Designing a minibinder against lipoprotein NlpI from Rhodobacterales

Target sequence: MSNKMWTYWADAPNEQAQSILDRGMAKRAAWDLLGAREDFDALIAYCPKYAEGYNQRAFVHFLSQNFQAALLDLDQALALSPDHVAALSGRALSLLGLNRIDEARETLQSALEMNPWLPERGMLDAGGALAPKGQDI

Starting binder sequence: DKKYTPEELEKILLRLIEALLGDSPQGRQIARSVHYQFSYMDPDAEITEKGMRRILRTVLKIIKQAQ

Structure prediction before any mutation:
């Protein structure tokens, strides 16, 4: 079970930003994607340097199958927080949805390099799907 | 209304990925990314049936691109 991993990136800069983030996340959980999008737009306007605002808006785009718009927001989240695990995984999924397979592989490799404690690290070492080209099985 | 936990939904998605893509490189990429996303989520979150269908539809589109 997550030991507060999600709270690391979801810990907003102040109470007002936290309230907007929590409200948007509750709306997304209730599948009010338009309402969630509006809250994350407001969060980004209020805190343009808060990576989680972009990550959450990207997730709304992803659920709408708008993978290119999701990528734009995920790149911004990663520019602000390069080790953001959810943004890295969301980027990989969005790239796969766009059939950009090699970029998705590089993104997952970066996720493990920046977060070496991730539980699936061994999948890369044994010649798994994300192993560098030419590595033995 | 039926509610799902992130753990229940993750298990459904991982089994679907294995069923449709097997032990392929693309299947492993999708499964790893799904696992990381659900490891991020609040484990006490409640996912509605409507939410589950939307997540399944999105992941199925990604799976179809890999087939």
């Amino acid at each position: 079970m997550s030991n507060k991993m999600w709270t690391y990136w979801a810990d907003a800069p102040n109470e007002q930003a936290q309230s907007i983030l929590d409200r948007g996340m509750a709306k997304r959980a209730a599948w009010d994607l338009l309402g969630a999008r509006e809250d994350f737009d407001a969060l980004i306007a209020y805190c343009p340097k808060y990576a989680e605002g972009y990550n959450q808006r990207a997730f709304v785009h992803f659920l709408s199958q708008n993978f290119q718009a999701a990528l734009l927001d995920l790149d911004q989240a990663l520019a602000l927080s390069p080790d953001h695990v959810a943004a890295l995984s969301g980027r990989a999924l969005s790239l796969l949805g766009l059939n950009r397979i090699d970029e998705a592989r590089e993104t997952l490799q970066s996720a493990l390099e920046m977060n070496p404690w991730l539980p699936e690290r061994g999948m890369l070492d044994a010649g798994g799907a994300l192993a560098p080209k030419g590595q033995d099985i | 209304d039926k509610k799902y936990t992130p753990e229940e939904l993750e298990k459904i998605l991982l089994r679907l990925i294995e069923a449709l893509l097997g032990d392929s490189p693309q299947g492993r990429q999708i499964a790893r990314s799904v696992h990381y996303q659900f490891s991020y989520m609040d484990p006490d979150a409640e996912i509605t049936e409507k939410g589950m269908r939307r997540i399944l539809r999105t992941v199925l589109k990604i799976i179809k691109q890999a087939q």

All structures and effects described here come from computational prediction rather than from measurement.

1. Problem: The first candidate carries Q26M/R28I/R32K/S39Q, all in the binder's second helix. R32 rests against target M123, while Q26, R28 and S39 only graze target I101, A129 and M5, respectively. How does it compare with the starting design? Solution: Predicted binding is much weaker, and the starting design remains the template, the best design so far. No reliable binding arrangement emerges. R32 has the firmest contact to lose, but the blame cannot be assigned to any one mutation.

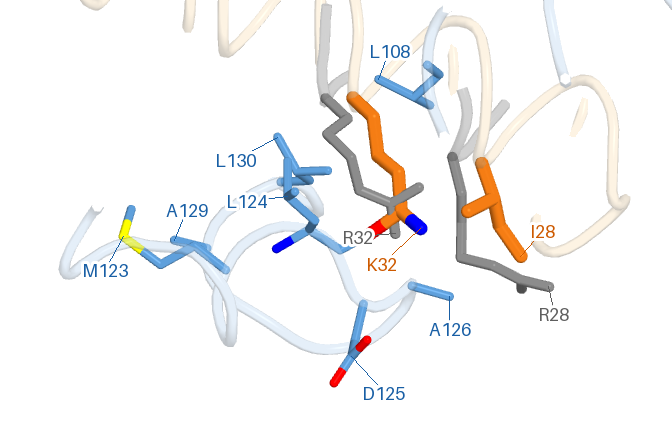
Binder mutations R32K and R28I are shown near target M123 and A129, with old side chains in gray, new ones in orange and target residues in blue. Here and below, any dashes link polar atoms that lie close in one sampled model; only those that persist from model to model count as bonds in the text.

2. Problem: What happens when R32H alone replaces the arginine lying against target M123? Solution: The mutation is predicted to be strongly deleterious and is dropped. The binder again finds no convincing placement. Since lysine also appears here in a much poorer candidate, arginine's reach or broad charged tip may matter.

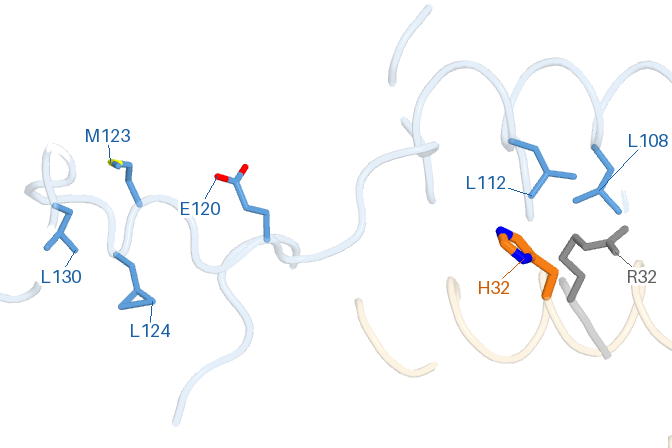
Binder mutation R32H is shown with target E120, M123 and L124.

3. Problem: Binder Y36 contacts target L108 and L118, and binder I62 sits among target F62, F67, L93, L96 and G97. Binder R28 and V34 merely brush target A129 and L93. What does R28Q/V34I/Y36K/I62V do? Solution: It is expected to reduce affinity sharply, so the template stands. The complex cannot be modelled with confidence. Placing a charge beside leucines and shortening a well-surrounded isoleucine could both be costly, though neither is tested alone.

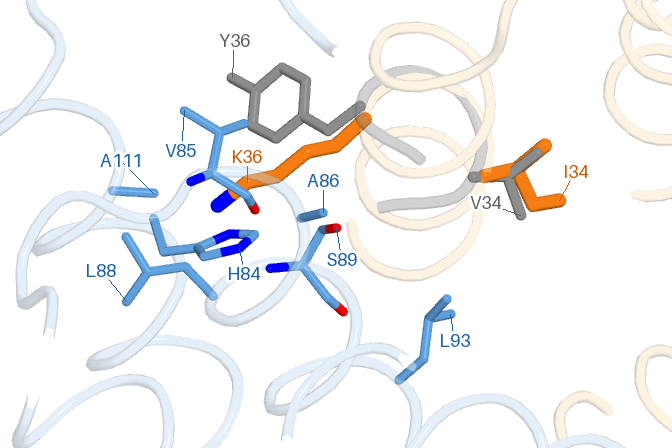
Binder mutations Y36K and V34I are overlaid on the template's pose near target A86, S89 and L93.

4. Problem: K61, in the binder's third helix, hydrogen-bonds to target Q65 and leans on both that residue and target F67. How does K61A fare? Solution: It is predicted to be beneficial and joins the template. The alanine keeps only a faint contact with target Q65, so contacts do not explain the gain. Alanine's preference for helices may contribute, as may the removal of a flexible side chain that is costly to immobilize.

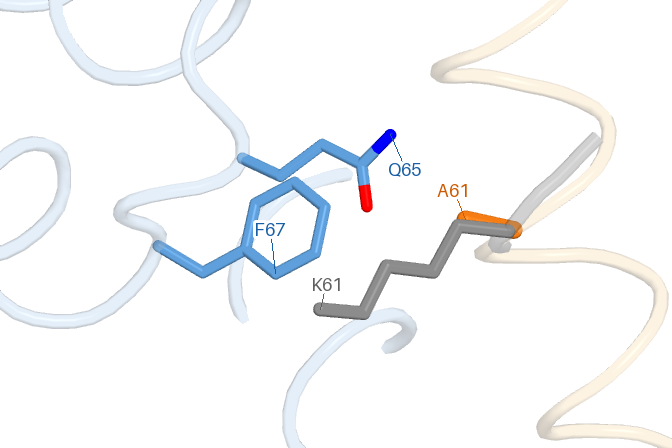
Binder mutation K61A is shown beside target Q65 and F67.

5. Problem: Binder Y40, at the end of the second helix, touches target M5, W6, W9, H84 and A86. What follows from Y40K? Solution: The mutation is predicted to be severely damaging and is not kept. No dependable pose is found, plausibly because a slender, charged lysine cannot replace a flat ring against this largely aromatic surface.

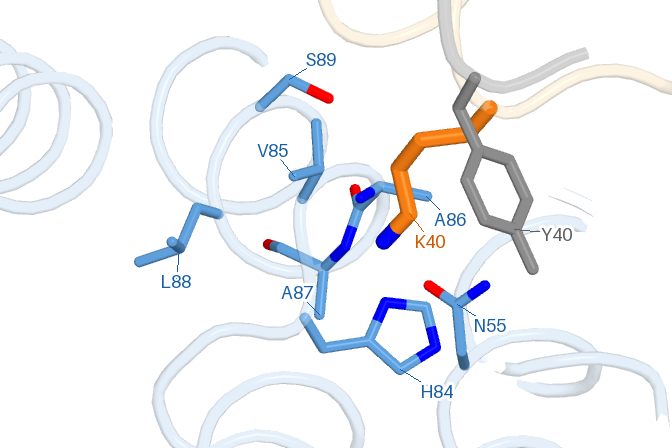
Binder mutation Y40K is overlaid on the template's pose near target N55, H84 and A86.

6. Problem: Binder Q37 contacts target A86 and hydrogen-bonds to target S89, while T48, in a binder loop, hydrogen-bonds to target W31. What is the effect of Q37Y/T48P? Solution: Predicted binding is stronger, and both mutations carry forward. The binder shifts, with Y37 settling against target F59, F62, A86, S89, G90 and L93. Binder P48 and I47 now lie on target W31. Nonpolar packing seems to repay the lost hydrogen bonds, although the two mutations' shares are unknown.

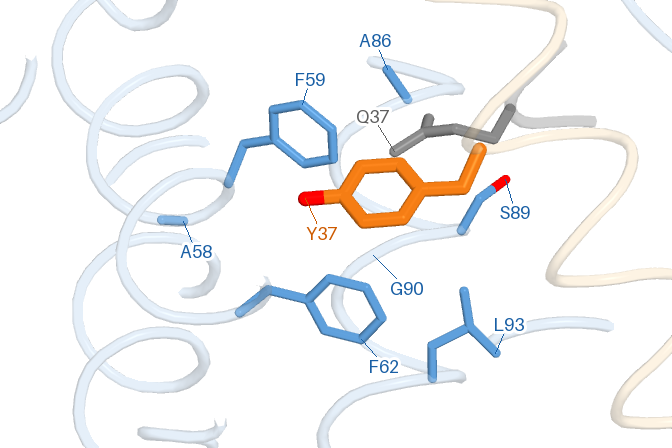
Binder mutation Q37Y is shown among target F59, F62, S89 and L93.

7. Problem: A66, near the end of the binder's third helix, has no lasting contact with the target. Does A66N change anything? Solution: It is expected to enhance affinity and enters the template. The asparagine hydrogen-bonds to the backbone of target L96, which may anchor the helix end. The pose also moves: binder E18 and A31 reach target L130, while binder Y37 loses some packing. The new bond may therefore be only part of the reason.

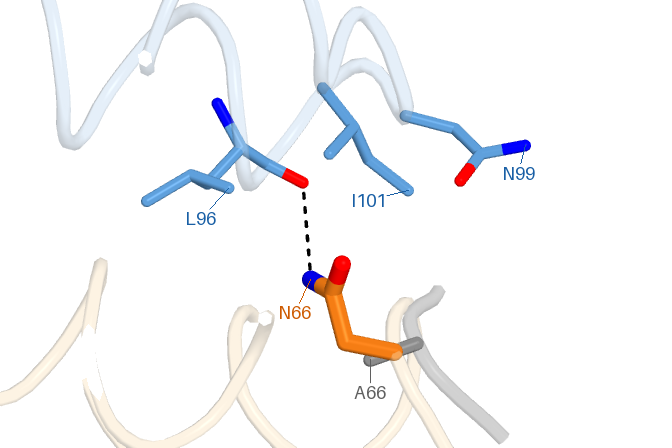
Binder mutation A66N is shown with target L96, N99 and I101.

8. Problem: R15, in the binder's first helix, makes no persistent target contact. What does reversing its charge with R15E do? Solution: The reversal is predicted to be deleterious, and arginine stays. The glutamate makes no steady contact either, but binder E18 and A31 leave target L130, and binder Y40 loses its hydrogen bond to target E52. The effect appears indirect, perhaps through the binder's own fold or its overall charge.

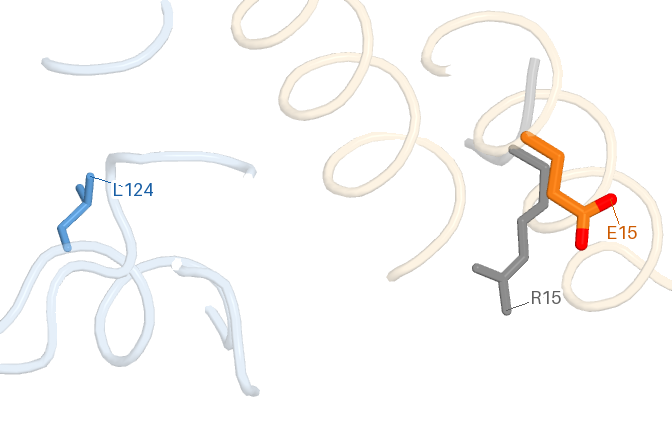
Binder mutation R15E is shown with target L124.

9. Problem: In the current template, binder Y40 contacts target W6, W9, H84 and A86, hydrogen-bonds to target E52, and forms a backbone hydrogen bond with target W6. How does Y40K fare in this setting? Solution: Predicted binding is again far weaker, so tyrosine is retained. This time a pose is obtained, and the lysine touches only target V85. Similar results in two templates suggest that the tyrosine is a real anchor of the modelled interface.

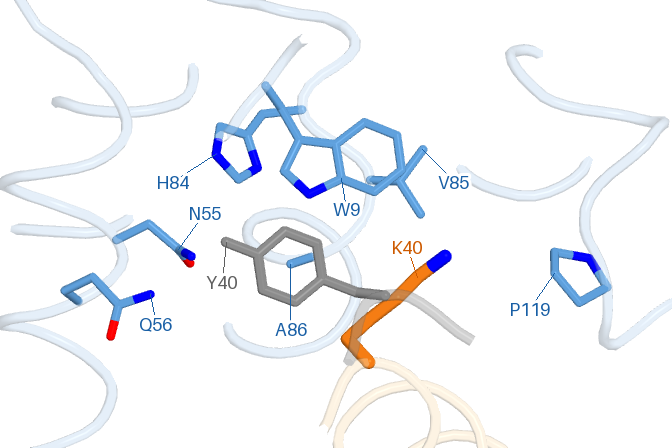
Binder mutation Y40K is shown near target W9, H84, V85 and A86.

10. Problem: Binder R28 lies against target K133, bringing positive charges together. What comes of R28Y? Solution: It is expected to reduce affinity, leaving the template unchanged. The tyrosine rests on target A129, and binder A31 loses touch with target L130. Removing an apparent repulsion is not enough, and the contacts offer no clear explanation.

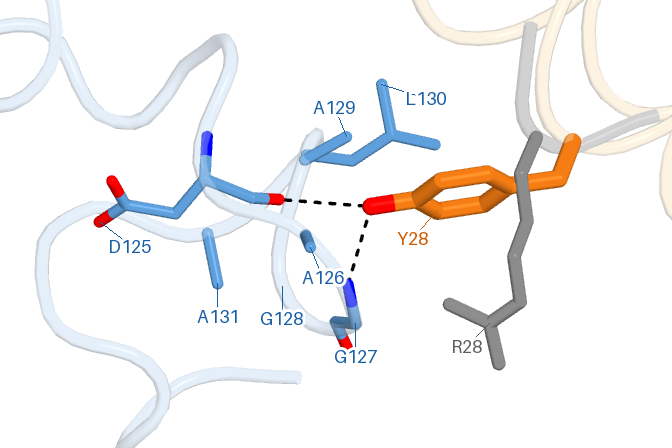
Binder mutation R28Y is shown beside target G128, A129 and L130.

11. Problem: Binder S33 touches target L93, binder R54 touches target L33 and L63, and binder Q65 touches target N99. Binder F38 has no stable partner on the target. How does S33A/F38A/R54I/Q65A compare? Solution: The combination is predicted to be advantageous and becomes the template. Binder A33 contacts target L93 and M123, and binder I54 contacts target W31, L33 and L63, while the alanines at 38 and 65 only skim the surface. The pose shifts, and binder Q26 gains hydrogen bonds to the backbone of target G127 and G128. Nonpolar side chains plausibly suit the greasy surroundings of 33 and 54, but the credit belongs to the set.

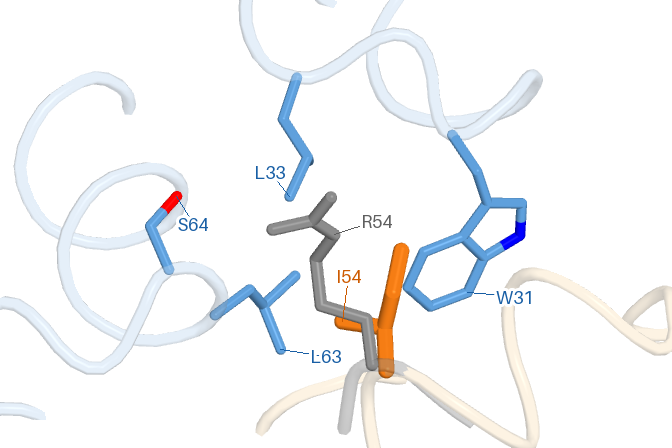
Binder mutation R54I is shown with target W31, L33 and L63.

12. Problem: Binder Q29 hydrogen-bonds to the backbone of target G122 and A129, and binder N66 to that of target L96. Binder Y36 lies on target L118 and P119, and binder I54 on target W31, L33 and L63. What does Q29M/Y36M/I54P/N66Y bring? Solution: It is predicted to be highly damaging and is discarded. In a shifted pose, both methionines find target leucines and Y66 meets target I101, but P54 keeps only target W31. The hydrogen bonds from binder positions 26, 29 and 66 to the target backbone disappear. Their loss could be responsible, as could a proline distorting the third helix.

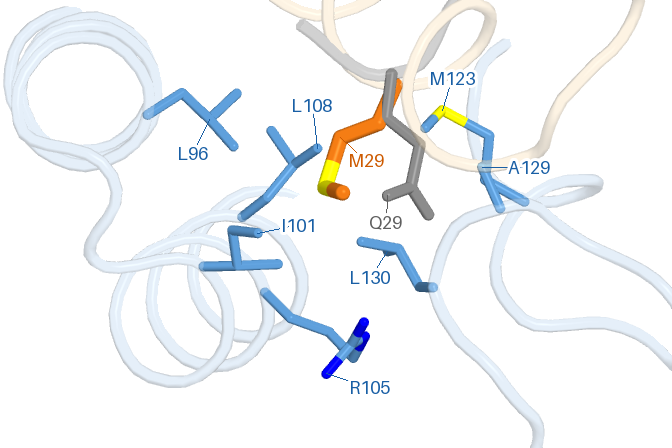
Binder mutation Q29M is shown near target L96, L108 and L130, with the earlier binder overlaid on the new pose.

13. Problem: Besides bonding to the backbone of target G122 and A129, binder Q29 touches target M123. What happens with the shorter polar side chain of Q29S? Solution: The mutation is predicted to be neutral, and the template keeps glutamine. Serine preserves the bond to target A129 and the contact with target M123. Binder Q26 exchanges its earlier bonds for one between its own backbone and that of target G127, and binder P25 joins in, which may offset the losses.

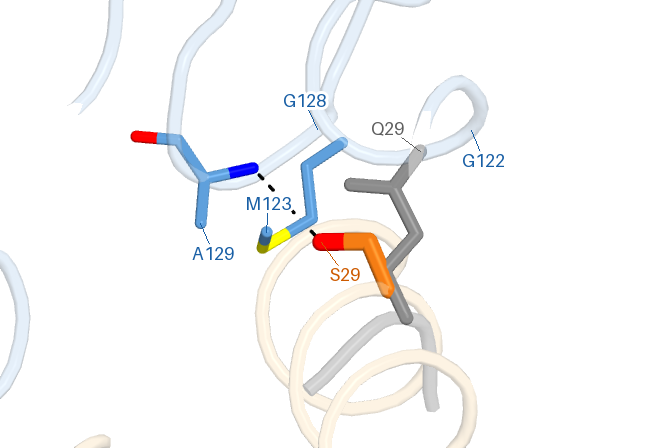
Binder mutation Q29S is shown with target G122, M123 and A129.

14. Problem: I47, just before P48 in the binder's loop, leans on target W31. What is the result of I47P? Solution: Predicted binding is drastically weaker, and isoleucine stays. No trustworthy complex is obtained. Consecutive prolines may force the loop into a shape that cannot meet the tryptophan.

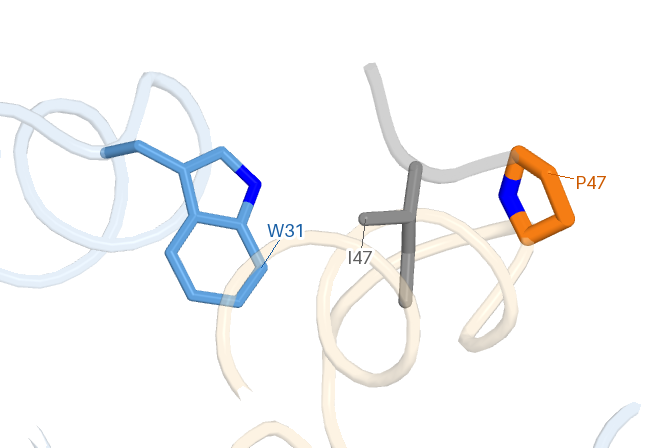
Binder mutation I47P is overlaid on the template's pose beside target W31.

15. Problem: Binder Q29 bonds to the target backbone at G122 and A129, while R57, in the binder's third helix, only grazes target Q65. How does Q29S/R57N perform? Solution: The pair is predicted to be tolerated, with no gain to carry forward. Serine behaves as it does alone, and N57 remains at the margin of target Q65. Position 57 therefore seems to contribute little.

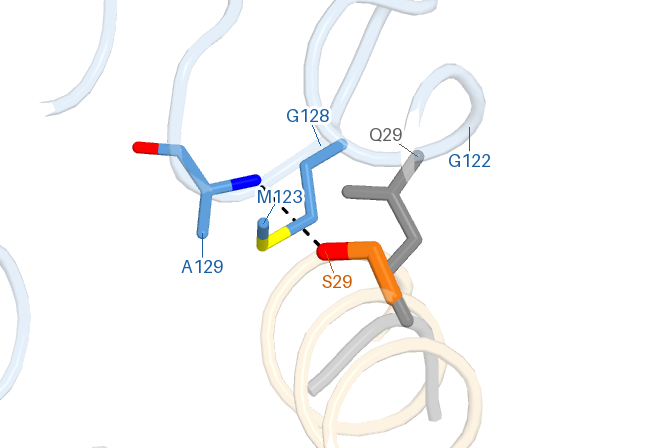
Binder mutation Q29S, from the pair Q29S/R57N, is shown near target G122, M123 and A129.

16. Problem: M41, in the loop after the binder's second helix, contacts target W6, R28, Q56 and F59. What does the bulkier M41W do? Solution: It is expected to leave affinity about the same, so methionine remains. The tryptophan touches target W6 and A86, and binder Y40 switches its hydrogen bond from target N55 to Q56. The larger ring appears to trade contacts without improving the fit.

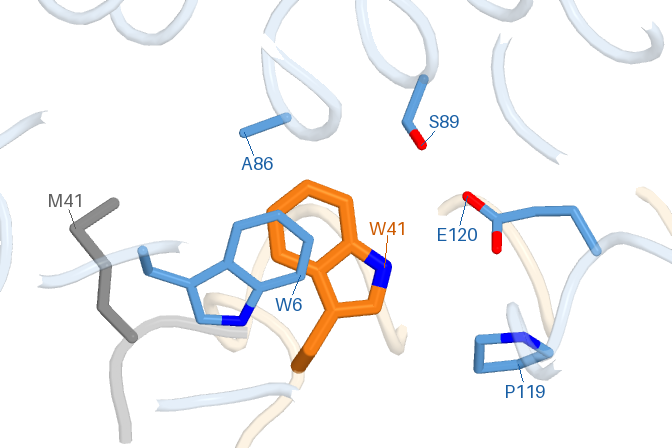
Binder mutation M41W is shown near target W6 and A86, with the earlier binder overlaid on the new pose.

17. Problem: Binder Y37 now sits against target F59, F62, G90 and L93, and binder I54 against target W31, L33 and L63. What is the effect of Y37F/I54Q? Solution: The pair is predicted to be strongly deleterious and is set aside. F37 retains only target F59 and L93. Q54 keeps the isoleucine's neighbors and even hydrogen-bonds to the backbone of target L63, but the pose moves and binder Q26 loses its bonds to target G127 and G128. A less complete fit at 37 or a polar group amid nonpolar residues at 54 could each contribute.

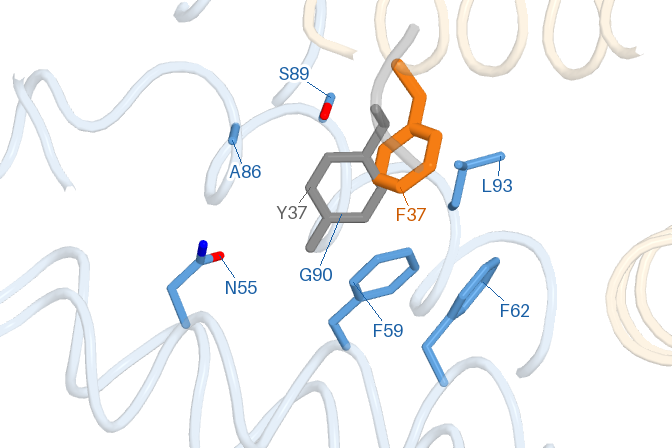
Binder mutation Y37F is shown among target F59, F62, G90 and L93.

The best design is candidate 11, which carries S33A/Q37Y/F38A/T48P/R54I/K61A/Q65A/A66N. Its interface is modelled with confidence, and its predicted binding is much stronger than that of the starting design.

Final binder sequence: DKKYTPEELEKILLRLIEALLGDSPQGRQIARAVHYYASYMDPDAEIPEKGMRIILRTVLAIIKANQ

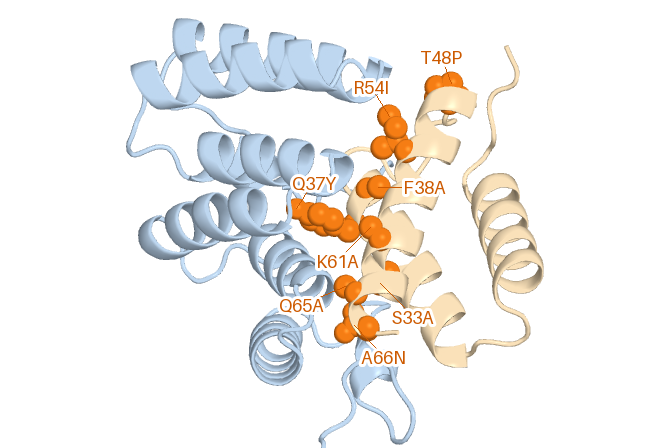
The whole final complex is shown with the target in pale blue, the binder in pale orange and the side chains that differ from the start as orange spheres.

The predictions favor a binder that covers the target's nonpolar surface around F59, F62, F67, L93 and L96. Binder Y37 and I62 fill much of it, supported by I30, A33, V34 and T58. Binder Y40 supplies an aromatic anchor near target W6 and A86. Around target W31, the favored arrangement is binder I47, P48 and a nonpolar I54, although the mutations at 37, 48 and 54 are only ever tested alongside others.

At the edges, the predictions favor polar side chains that reach the target's backbone: asparagine at binder 66, glutamine at 26, and glutamine or serine at 29. Alanine is preferred to lysine at binder 61, while positions 41 and 57 allow some variation.

The changes to avoid in the binder are lysine at 40, histidine at 32, proline at 47, glutamate at 15 and tyrosine at 28, each predicted to be damaging on its own. Proline or glutamine at 54, phenylalanine at 37 and replacements for Y36 also call for caution, though that evidence comes only from combined mutations.